# Designing a minibinder against a ChsH2 zinc ribbon protein

The target was a bacterial ChsH2 rubredoxin-like zinc ribbon domain-containing protein, or possibly one domain of it. Its site was a patch of strands bordered by loops, against which a 93-residue minibinder laid its first strand and second helix.

Target sequence: MSRTRAPVVARWFAGEGEEFRLLGTRCRACASVFFPREDVQCRNPGCQGDDLEEVPLSRRGRVWSYTDSRYRPPSPYVTDPELPWEPHTLIAVELEAERMVVLGQAVPGVAVAELAVGMEVEVVPGVLHEDAETVWTTWQWRPTGVTG

Starting binder: QELNLVLNEDYTLKANFEDEDENKAELTVEIKDKDDDDEKYYFVIRAKKKDGGYSVEIEYLDDENKEEILELLTKKEISFLEQAFRIFLYYYQ

This is the structural model for those sequences.
Amino acid sequence: MSRTRAPVVARWFAGEGEEFRLLGTRCRACASVFFPREDVQCRNPGCQGDDLEEVPLSRRGRVWSYTDSRYRPPSPYVTDPELPWEPHTLIAVELEAERMVVLGQAVPGVAVAELAVGMEVEVVPGVLHEDAETVWTTWQWRPTGVTG
Amino acid sequence: QELNLVLNEDYTLKANFEDEDENKAELTVEIKDKDDDDEKYYFVIRAKKKDGGYSVEIEYLDDENKEEILELLTKKEISFLEQAFRIFLYYYQ
């Protein structure tokens, strides 16, 4: 029986299939783009704008850096550590249009040895963690298989 | 809660996230020369919970340390560290 599915964070990503995107924030005063989202005030220190709009970020990017260390989500609701969860390789992905680098997990099964700087990846929905009642969804980066 | 990255051809970066309580967290950053274990630089990014979000601030050991860090890291790299820290804050909070 499937548990309820819920995003680990609200409104940081949306969509299905090829329409899945991270959702960032653009400040209309200085045109800076941020991720994670900002709802109150522009994060640019030289700007005090508060006219913020949600914008979808590029689906594809290139590996900027990667790590052998694994990010493990907290288990705030889990009292049984035996529930299935496995660490994922973390990668930092450069989005050229937004001029930013976004951290995220690689999809399961991608080993550090398979990663290279400049490798093209695309963002897809994935599972960060499960507890007794909920499957917590997140974004993940999937190699596109395109040699550059 | 450790992140290790190849920063560029000369340096690697190790960042360690710690959540002290619901209102405060820190990211301890170590920048290390790839070929010289004795060449290391440290600083901390701290967050305090405020209305509607977090106030995030970089804490340097002193003015000399600050100048060294700003020579080692580009604006993009600093921005990435802040972004990664904010991601960790949500996943741990």
């Amino acid at each position: 029986m499937s548990r309820t599915r819920a995003p680990v964070v609200a409104r940081w990503f949306a969509g299905e299939g090829e329409e899945f995107r991270l959702l960032g924030t653009r400040c209309r005063a200085c045109a800076s783009v941020f991720f994670p989202r900002e709802d109150v005030q522009c994060r640019n220190p030289g700007c005090q704008g508060d006219d913020l709009e949600e914008v979808p970020l590029s689906r594809r990017g290139r590996v900027w850096s990667y790590t052998d260390s694994r990010y493990r989500p907290p288990s705030p609701y889990v009292t049984d550590p035996e529930l299935p969860w496995e660490p994922h390789t973390l990668i930092a992905v450069e989005l050229e249009a937004e001029r930013m680098v976004v951290l995220g997990q690689a999809v399961p099964g991608v080993a550090v040895a398979e990663l290279a700087v400049g490798m093209e990846v695309e963002v897809v929905p994935g599972v960060l963690h499960e507890d007794a009642e909920t499957v917590w969804t997140t974004w993940q980066w999937r190699p596109t298989g395109v040699t550059g | 809660q450790e992140l290790n990255l190849v920063l560029n051809e000369d340096y690697t970066l190790k960042a360690n996230f710690e959540d002290e309580d619901e209102n405060k967290a820190e990211l301890t950053v170590e920048i290390k020369d790839k070929d010289d274990d004795d060449e290391k630089y440290y600083f901390v990014i701290r967050a305090k919970k405020k209305d509607g979000g977090y106030s995030v601030e970089i804490e340097y050991l002193d003015d000399e340390n600050k100048e060294e860090i700003l020579e080692l890291l580009t604006k993009k790299e600093i921005s990435f560290l802040e972004q990664a820290f904010r991601i960790f804050l949500y996943y741990y909070q």

Every structure and effect described here was computed, and none was measured. Each mutant was made from, and compared with, the best design so far, called the reference. All swaps were in the binder.

## Mutant 1: Gln83→Phe

Of the two, the reference and the Gln83→Phe mutant, the reference was predicted to bind far better. In the second helix, Gln83 had rested against target Phe35 and hydrogen-bonded to the backbone of target Val101 and Leu103. Phenylalanine cannot form those bonds, which may explain why the mutant had no reliable docked position.

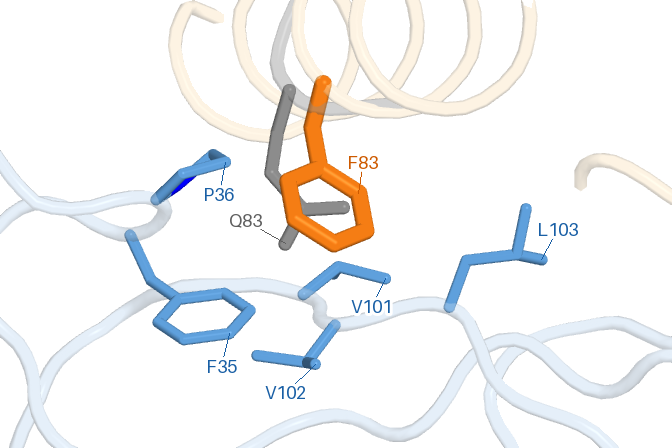
Gln83→Phe near target Phe35, Val101 and Leu103, with the old side chain gray, the new one orange and target residues blue. Only one of the repeated predictions is pictured each time, with dashes for its possible hydrogen bonds; the text goes by what most predictions agree on, which may be fewer bonds.

## Mutant 2: Gly53→His

Gly53→His neither helped nor hurt predicted binding. The loop glycine had no lasting target contact. Histidine reached target Val40, but binder Leu3 and Leu5 lost some packing. The reference stayed.

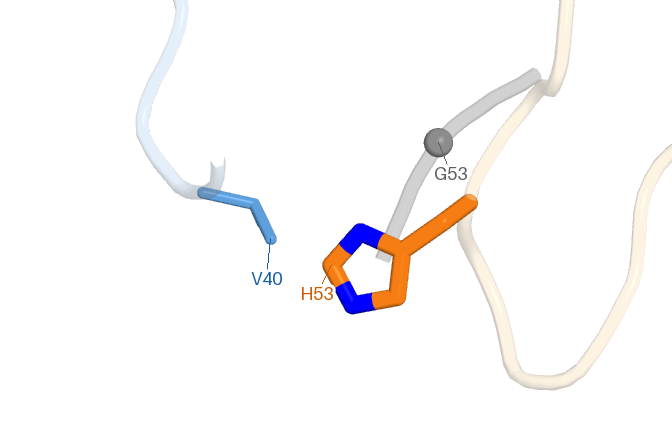
Gly53→His beside target Val40.

## Mutant 3: Phe80→Ile

Phe80→Ile behaved as a weaker binder in the prediction and was dropped. The helix phenylalanine had covered target Trp64, Ala92, Val101 and Leu103. Isoleucine gave up Trp64 and gained Val102 as the binder shifted, suggesting that a smaller, branched side chain fitted this broad hydrophobic surface less well.

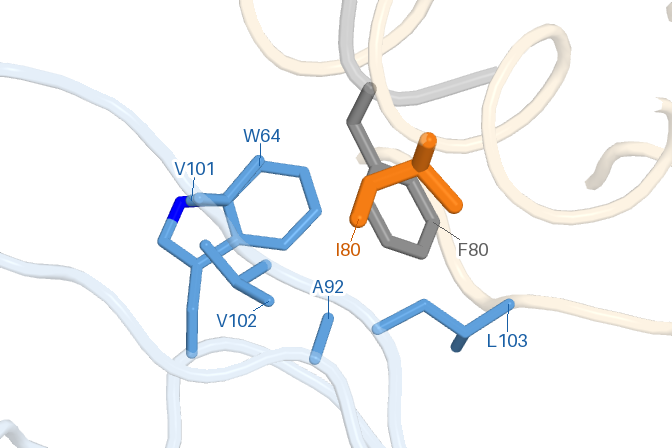
Phe80→Ile among target Trp64, Ala92, Val101, Val102 and Leu103.

## Mutant 4: Asp19→Gln, Arg86→Leu and Tyr91→Ile

With Asp19→Gln, Arg86→Leu and Tyr91→Ile, predicted binding rose, and this mutant became the reference. Position 19, in the second strand, had no steady target contact before or after. On the helix, Leu86 kept the packing on target Pro36 while removing a positive charge near target Arg43, plausibly relieving repulsion.

Ile91 lost the tyrosine's hydrogen bond to target Thr138, but added Val9 and Trp12 to its contacts with Val8, Leu128 and Trp139, a cluster suited to a nonpolar side chain. No swap could be credited alone.

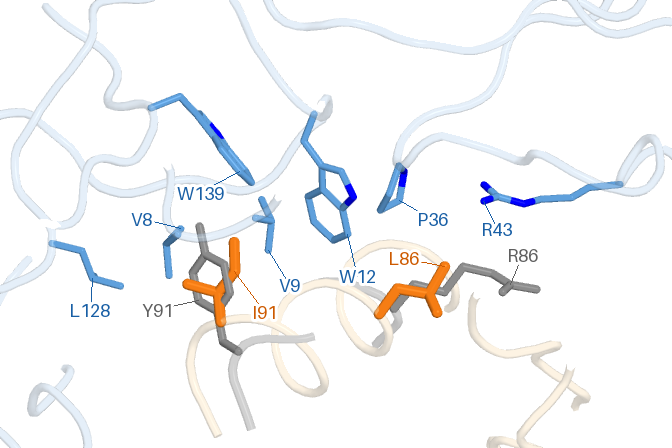
Tyr91→Ile and Arg86→Leu with target Val8, Val9, Trp12, Pro36, Arg43, Leu128 and Trp139.

## Mutant 5: Lys76→Glu

Between Lys76→Glu and the reference, the reference was the better predicted binder. The helix lysine had formed a salt bridge with target Glu94 and lain against Val101. Glutamate did neither and only grazed target Arg99, so reversing the charge probably cost a useful attraction.

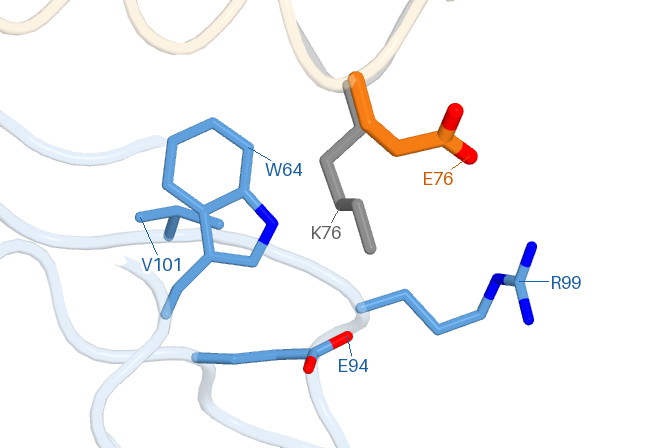
Lys76→Glu near target Trp64, Glu94, Arg99 and Val101.

## Mutant 6: Phe80→Ile

Evaluated on the updated reference, Phe80→Ile hurt predicted binding and was again discarded. This time isoleucine touched the same four target residues as phenylalanine, so losing Trp64 could not explain both results. In both mutants, binder Leu5 left target Ser65 and Tyr66, hinting that the ring helped seat the first strand.

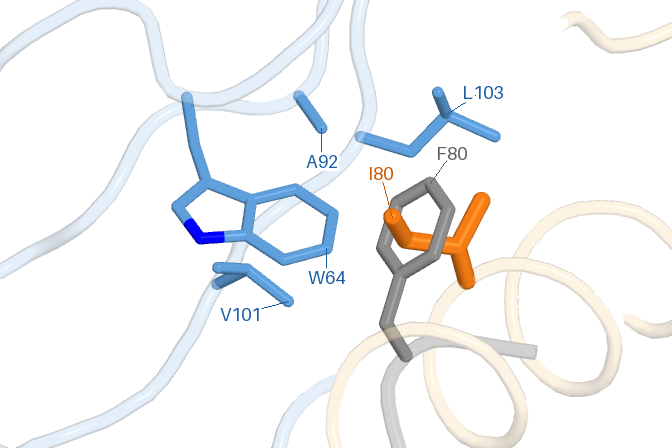
Phe80→Ile against target Trp64, Ala92, Val101 and Leu103.

## Mutant 7: Gln1→Val, Tyr90→Trp and Ile91→Tyr

The mutant carrying Gln1→Val, Tyr90→Trp and Ile91→Tyr was modelled as a poorer binder and set aside. Position 1 traded target Tyr71 for Pro74, while Trp90 kept target Trp12 but lost Val9. Tyr91 regained its hydrogen bond to target Thr138 and lost Trp12. Binder Asn4 also lost its hydrogen bonds to target Thr67 and Ser69. The result was consistent with a preference for isoleucine at 91, without isolating it.

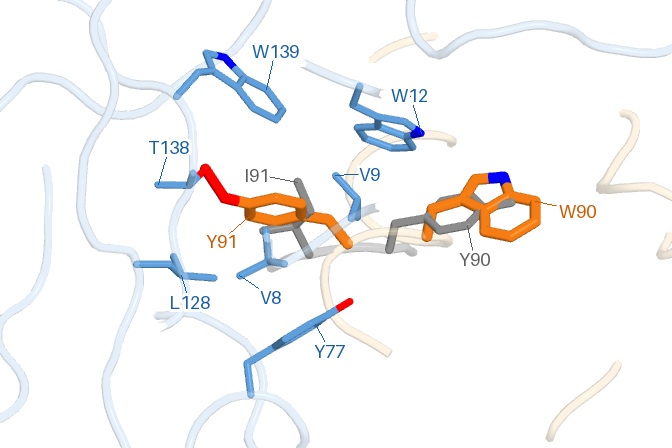
Ile91→Tyr and Tyr90→Trp near target Val8, Val9, Trp12, Thr138 and Trp139.

## Mutant 8: Gln83→Ile

Gln83→Ile sent predicted binding far below the reference, which stayed. No dependable complex emerged. Like phenylalanine, isoleucine lacked the amide that had bonded to the backbone of target Val101 and Leu103. Hydrophobic neighbours evidently did not make this a place for a hydrophobic side chain.

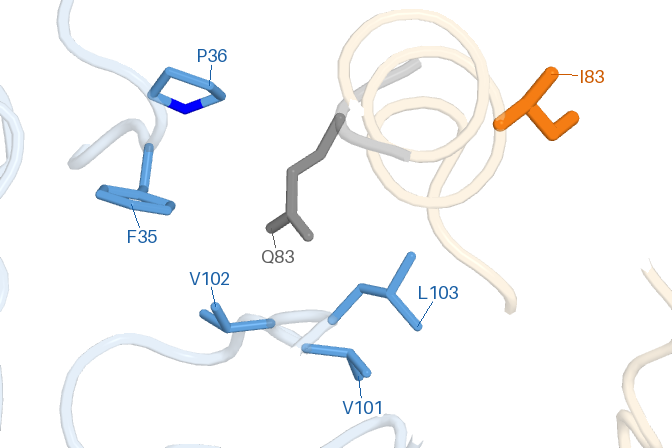
Gln83→Ile laid onto the reference's pose, near target Phe35, Pro36, Val101 and Leu103.

## Mutant 9: Gln1→Met

Compared with the reference, Gln1→Met was the better predicted binder, and it took over that role. Both residues lay against target Tyr71 at the start of the first strand. Methionine's flexible, nonpolar chain may have suited the ring better, and binder Phe88 gained contact with target Leu103. Other contacts were lost, however, so the cause remained uncertain.

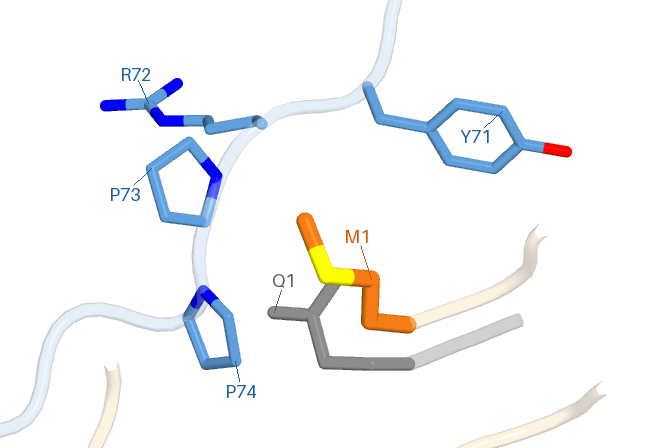
Gln1→Met beside target Tyr71, Arg72, Pro73 and Pro74.

## Mutant 10: Val6→Lys

Val6→Lys made no clear difference to computed binding and was not kept. This strand position hydrogen-bonded to target Ser65 through its own backbone, a bond that lysine preserved.

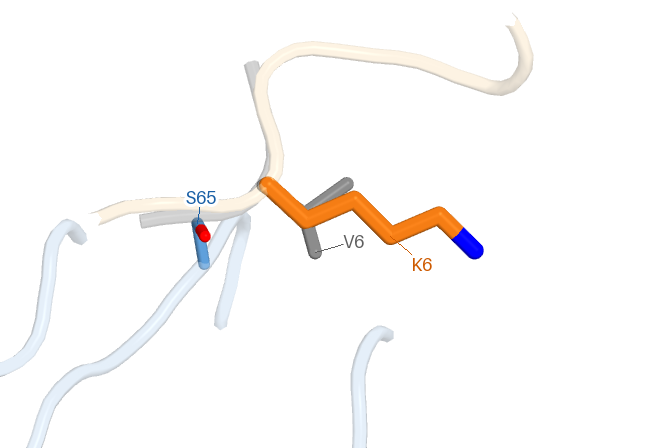
Val6→Lys beside target Ser65.

## Mutant 11: Ala15→Leu

Ala15→Leu behaved as an improved binder in the prediction and became the reference. Neither residue at this second-strand position made steady contact with the target, although binder Lys76 gained packing on target Arg99 and Met100. Leucine may have adjusted the binder's own fold, but direct contacts offered no explanation.

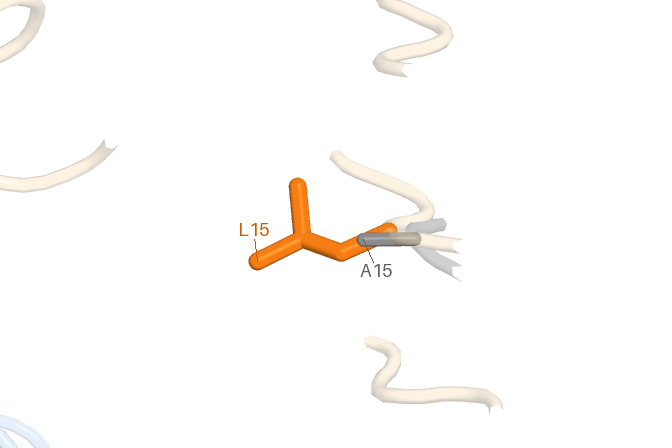
Ala15→Leu, with no target residue close enough to be drawn.

## Mutant 12: Leu5→Phe, Val6→Lys and Arg46→Lys

With Leu5→Phe, Val6→Lys and Arg46→Lys, predicted binding was about level, and the reference stayed. Phe5 added target Thr67 and Leu103 to leucine's contacts with Ser65 and Tyr66. Lys6 kept the backbone bond, and position 46, in the fourth strand, remained off the interface. Binder Leu3 lost target Leu103, and Ile91 lost target Val9 and Trp12, perhaps offsetting the gains.

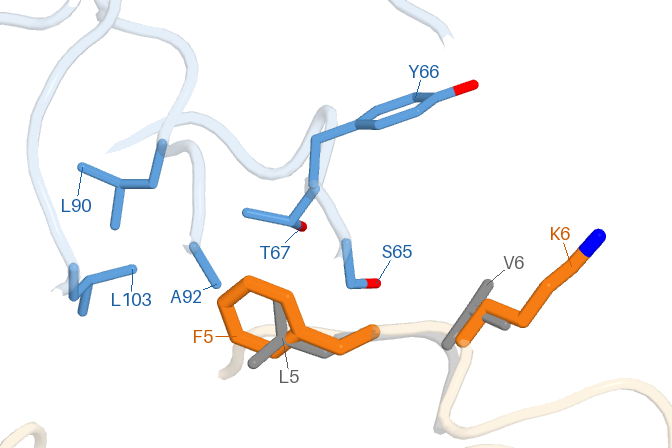
Leu5→Phe and Val6→Lys near target Ser65, Tyr66, Thr67 and Leu103.

## Mutant 13: Val6→Lys

Neither Val6→Lys nor the reference was clearly the better predicted binder, so valine remained. The bond to target Ser65 again survived, supporting the inference that the backbone mattered more here than the side chain.

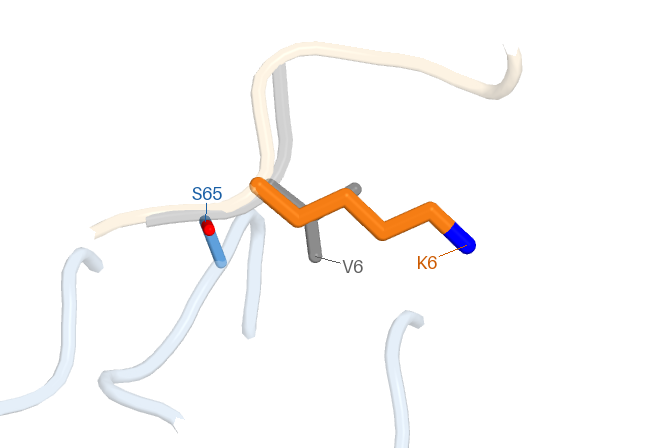
Val6→Lys next to target Ser65.

## Mutant 14: Asn4→His, Gln83→Asn and Tyr90→Ile

Together, Asn4→His, Gln83→Asn and Tyr90→Ile hurt predicted binding and were dropped. Asn4 had only brushed the target, whereas His4 made a backbone hydrogen bond with target Asp68 and touched Tyr71. Ile90 kept target Trp12 and added Val9.

Asn83, one methylene shorter than glutamine, bonded to the backbone of target Phe35 instead of Val101 and Leu103. That lost reach was a plausible cause, though the other swaps could have contributed.

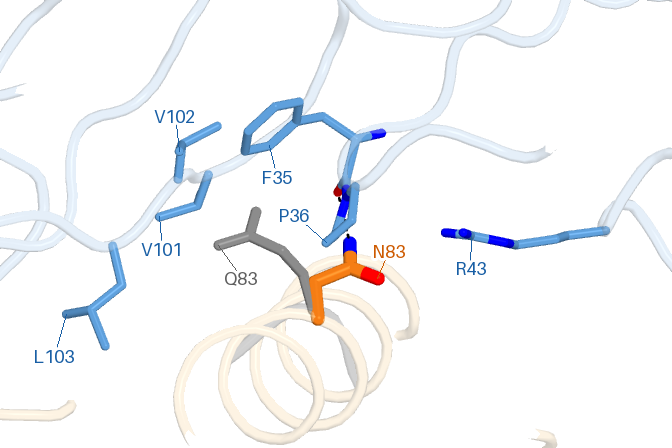
Gln83→Asn near target Phe35, Pro36, Val101 and Leu103.

## Mutant 15: Ala84→Met

Ala84→Met was modelled as a severely compromised binder and was rejected. The helix alanine had scarcely met target Leu103. Methionine pressed against it, while binder Leu3, Leu5 and Lys76 each lost a contact. The longer side chain probably crowded a tight space.

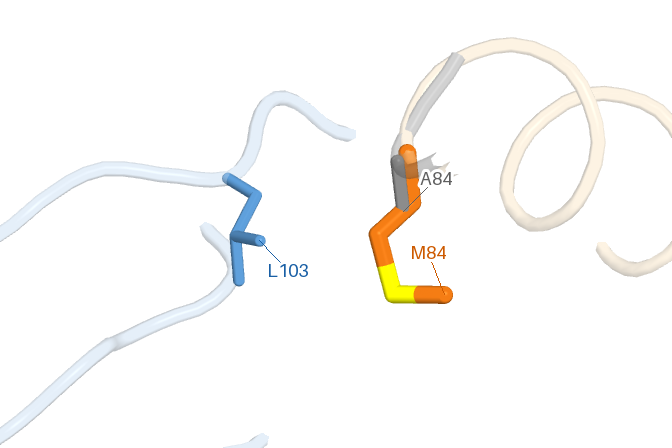
Ala84→Met against target Leu103.

## Mutant 16: Lys76→Glu

Lys76→Glu brought predicted binding down, and the reference stayed. The salt bridge to target Glu94 disappeared along with packing on Arg99, Met100 and Val101. As before, glutamate's faint contact with the positive Arg99 apparently did not compensate.

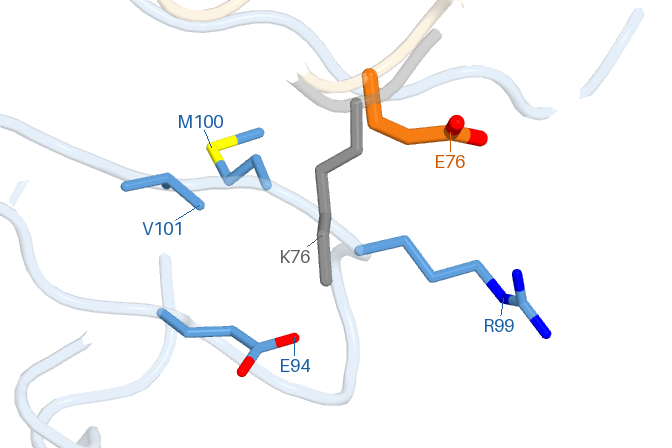
Lys76→Glu near target Glu94, Arg99, Met100 and Val101.

## The final design

The best design was mutant 11, carrying Gln1→Met, Ala15→Leu, Asp19→Gln, Arg86→Leu and Tyr91→Ile. It was predicted to bind far better than the starting binder, with a confidently modelled interface.

Final binder: MELNLVLNEDYTLKLNFEQEDENKAELTVEIKDKDDDDEKYYFVIRAKKKDGGYSVEIEYLDDENKEEILELLTKKEISFLEQAFLIFLYIYQ

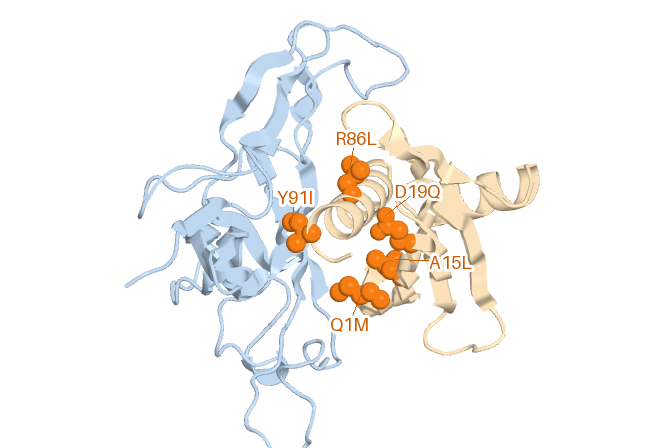
The final complex, with the target pale blue, the binder pale orange and side chains that differ from the start as orange spheres.

## What this target wants from a binder

The predictions favored an interface carried by the second helix. Position 83 called for glutamine, whose amide reached the backbone of target Val101 and Leu103. Position 80 preferred phenylalanine over the hydrophobic strand surface, position 76 a positive lysine facing target Glu94, and position 84 a small alanine beside target Leu103.

Leucine at 86 and isoleucine at 91 suited the nonpolar loop residues, though they were favored only as part of a group. In the first strand, methionine was preferred at 1, while position 6 bonded through its backbone and accepted valine or lysine. Leucine at 15 helped predicted binding from outside the interface.

The predictions argued against hydrophobic residues at 83, bulk at 84, a smaller branched side chain at 80 and negative charge at 76.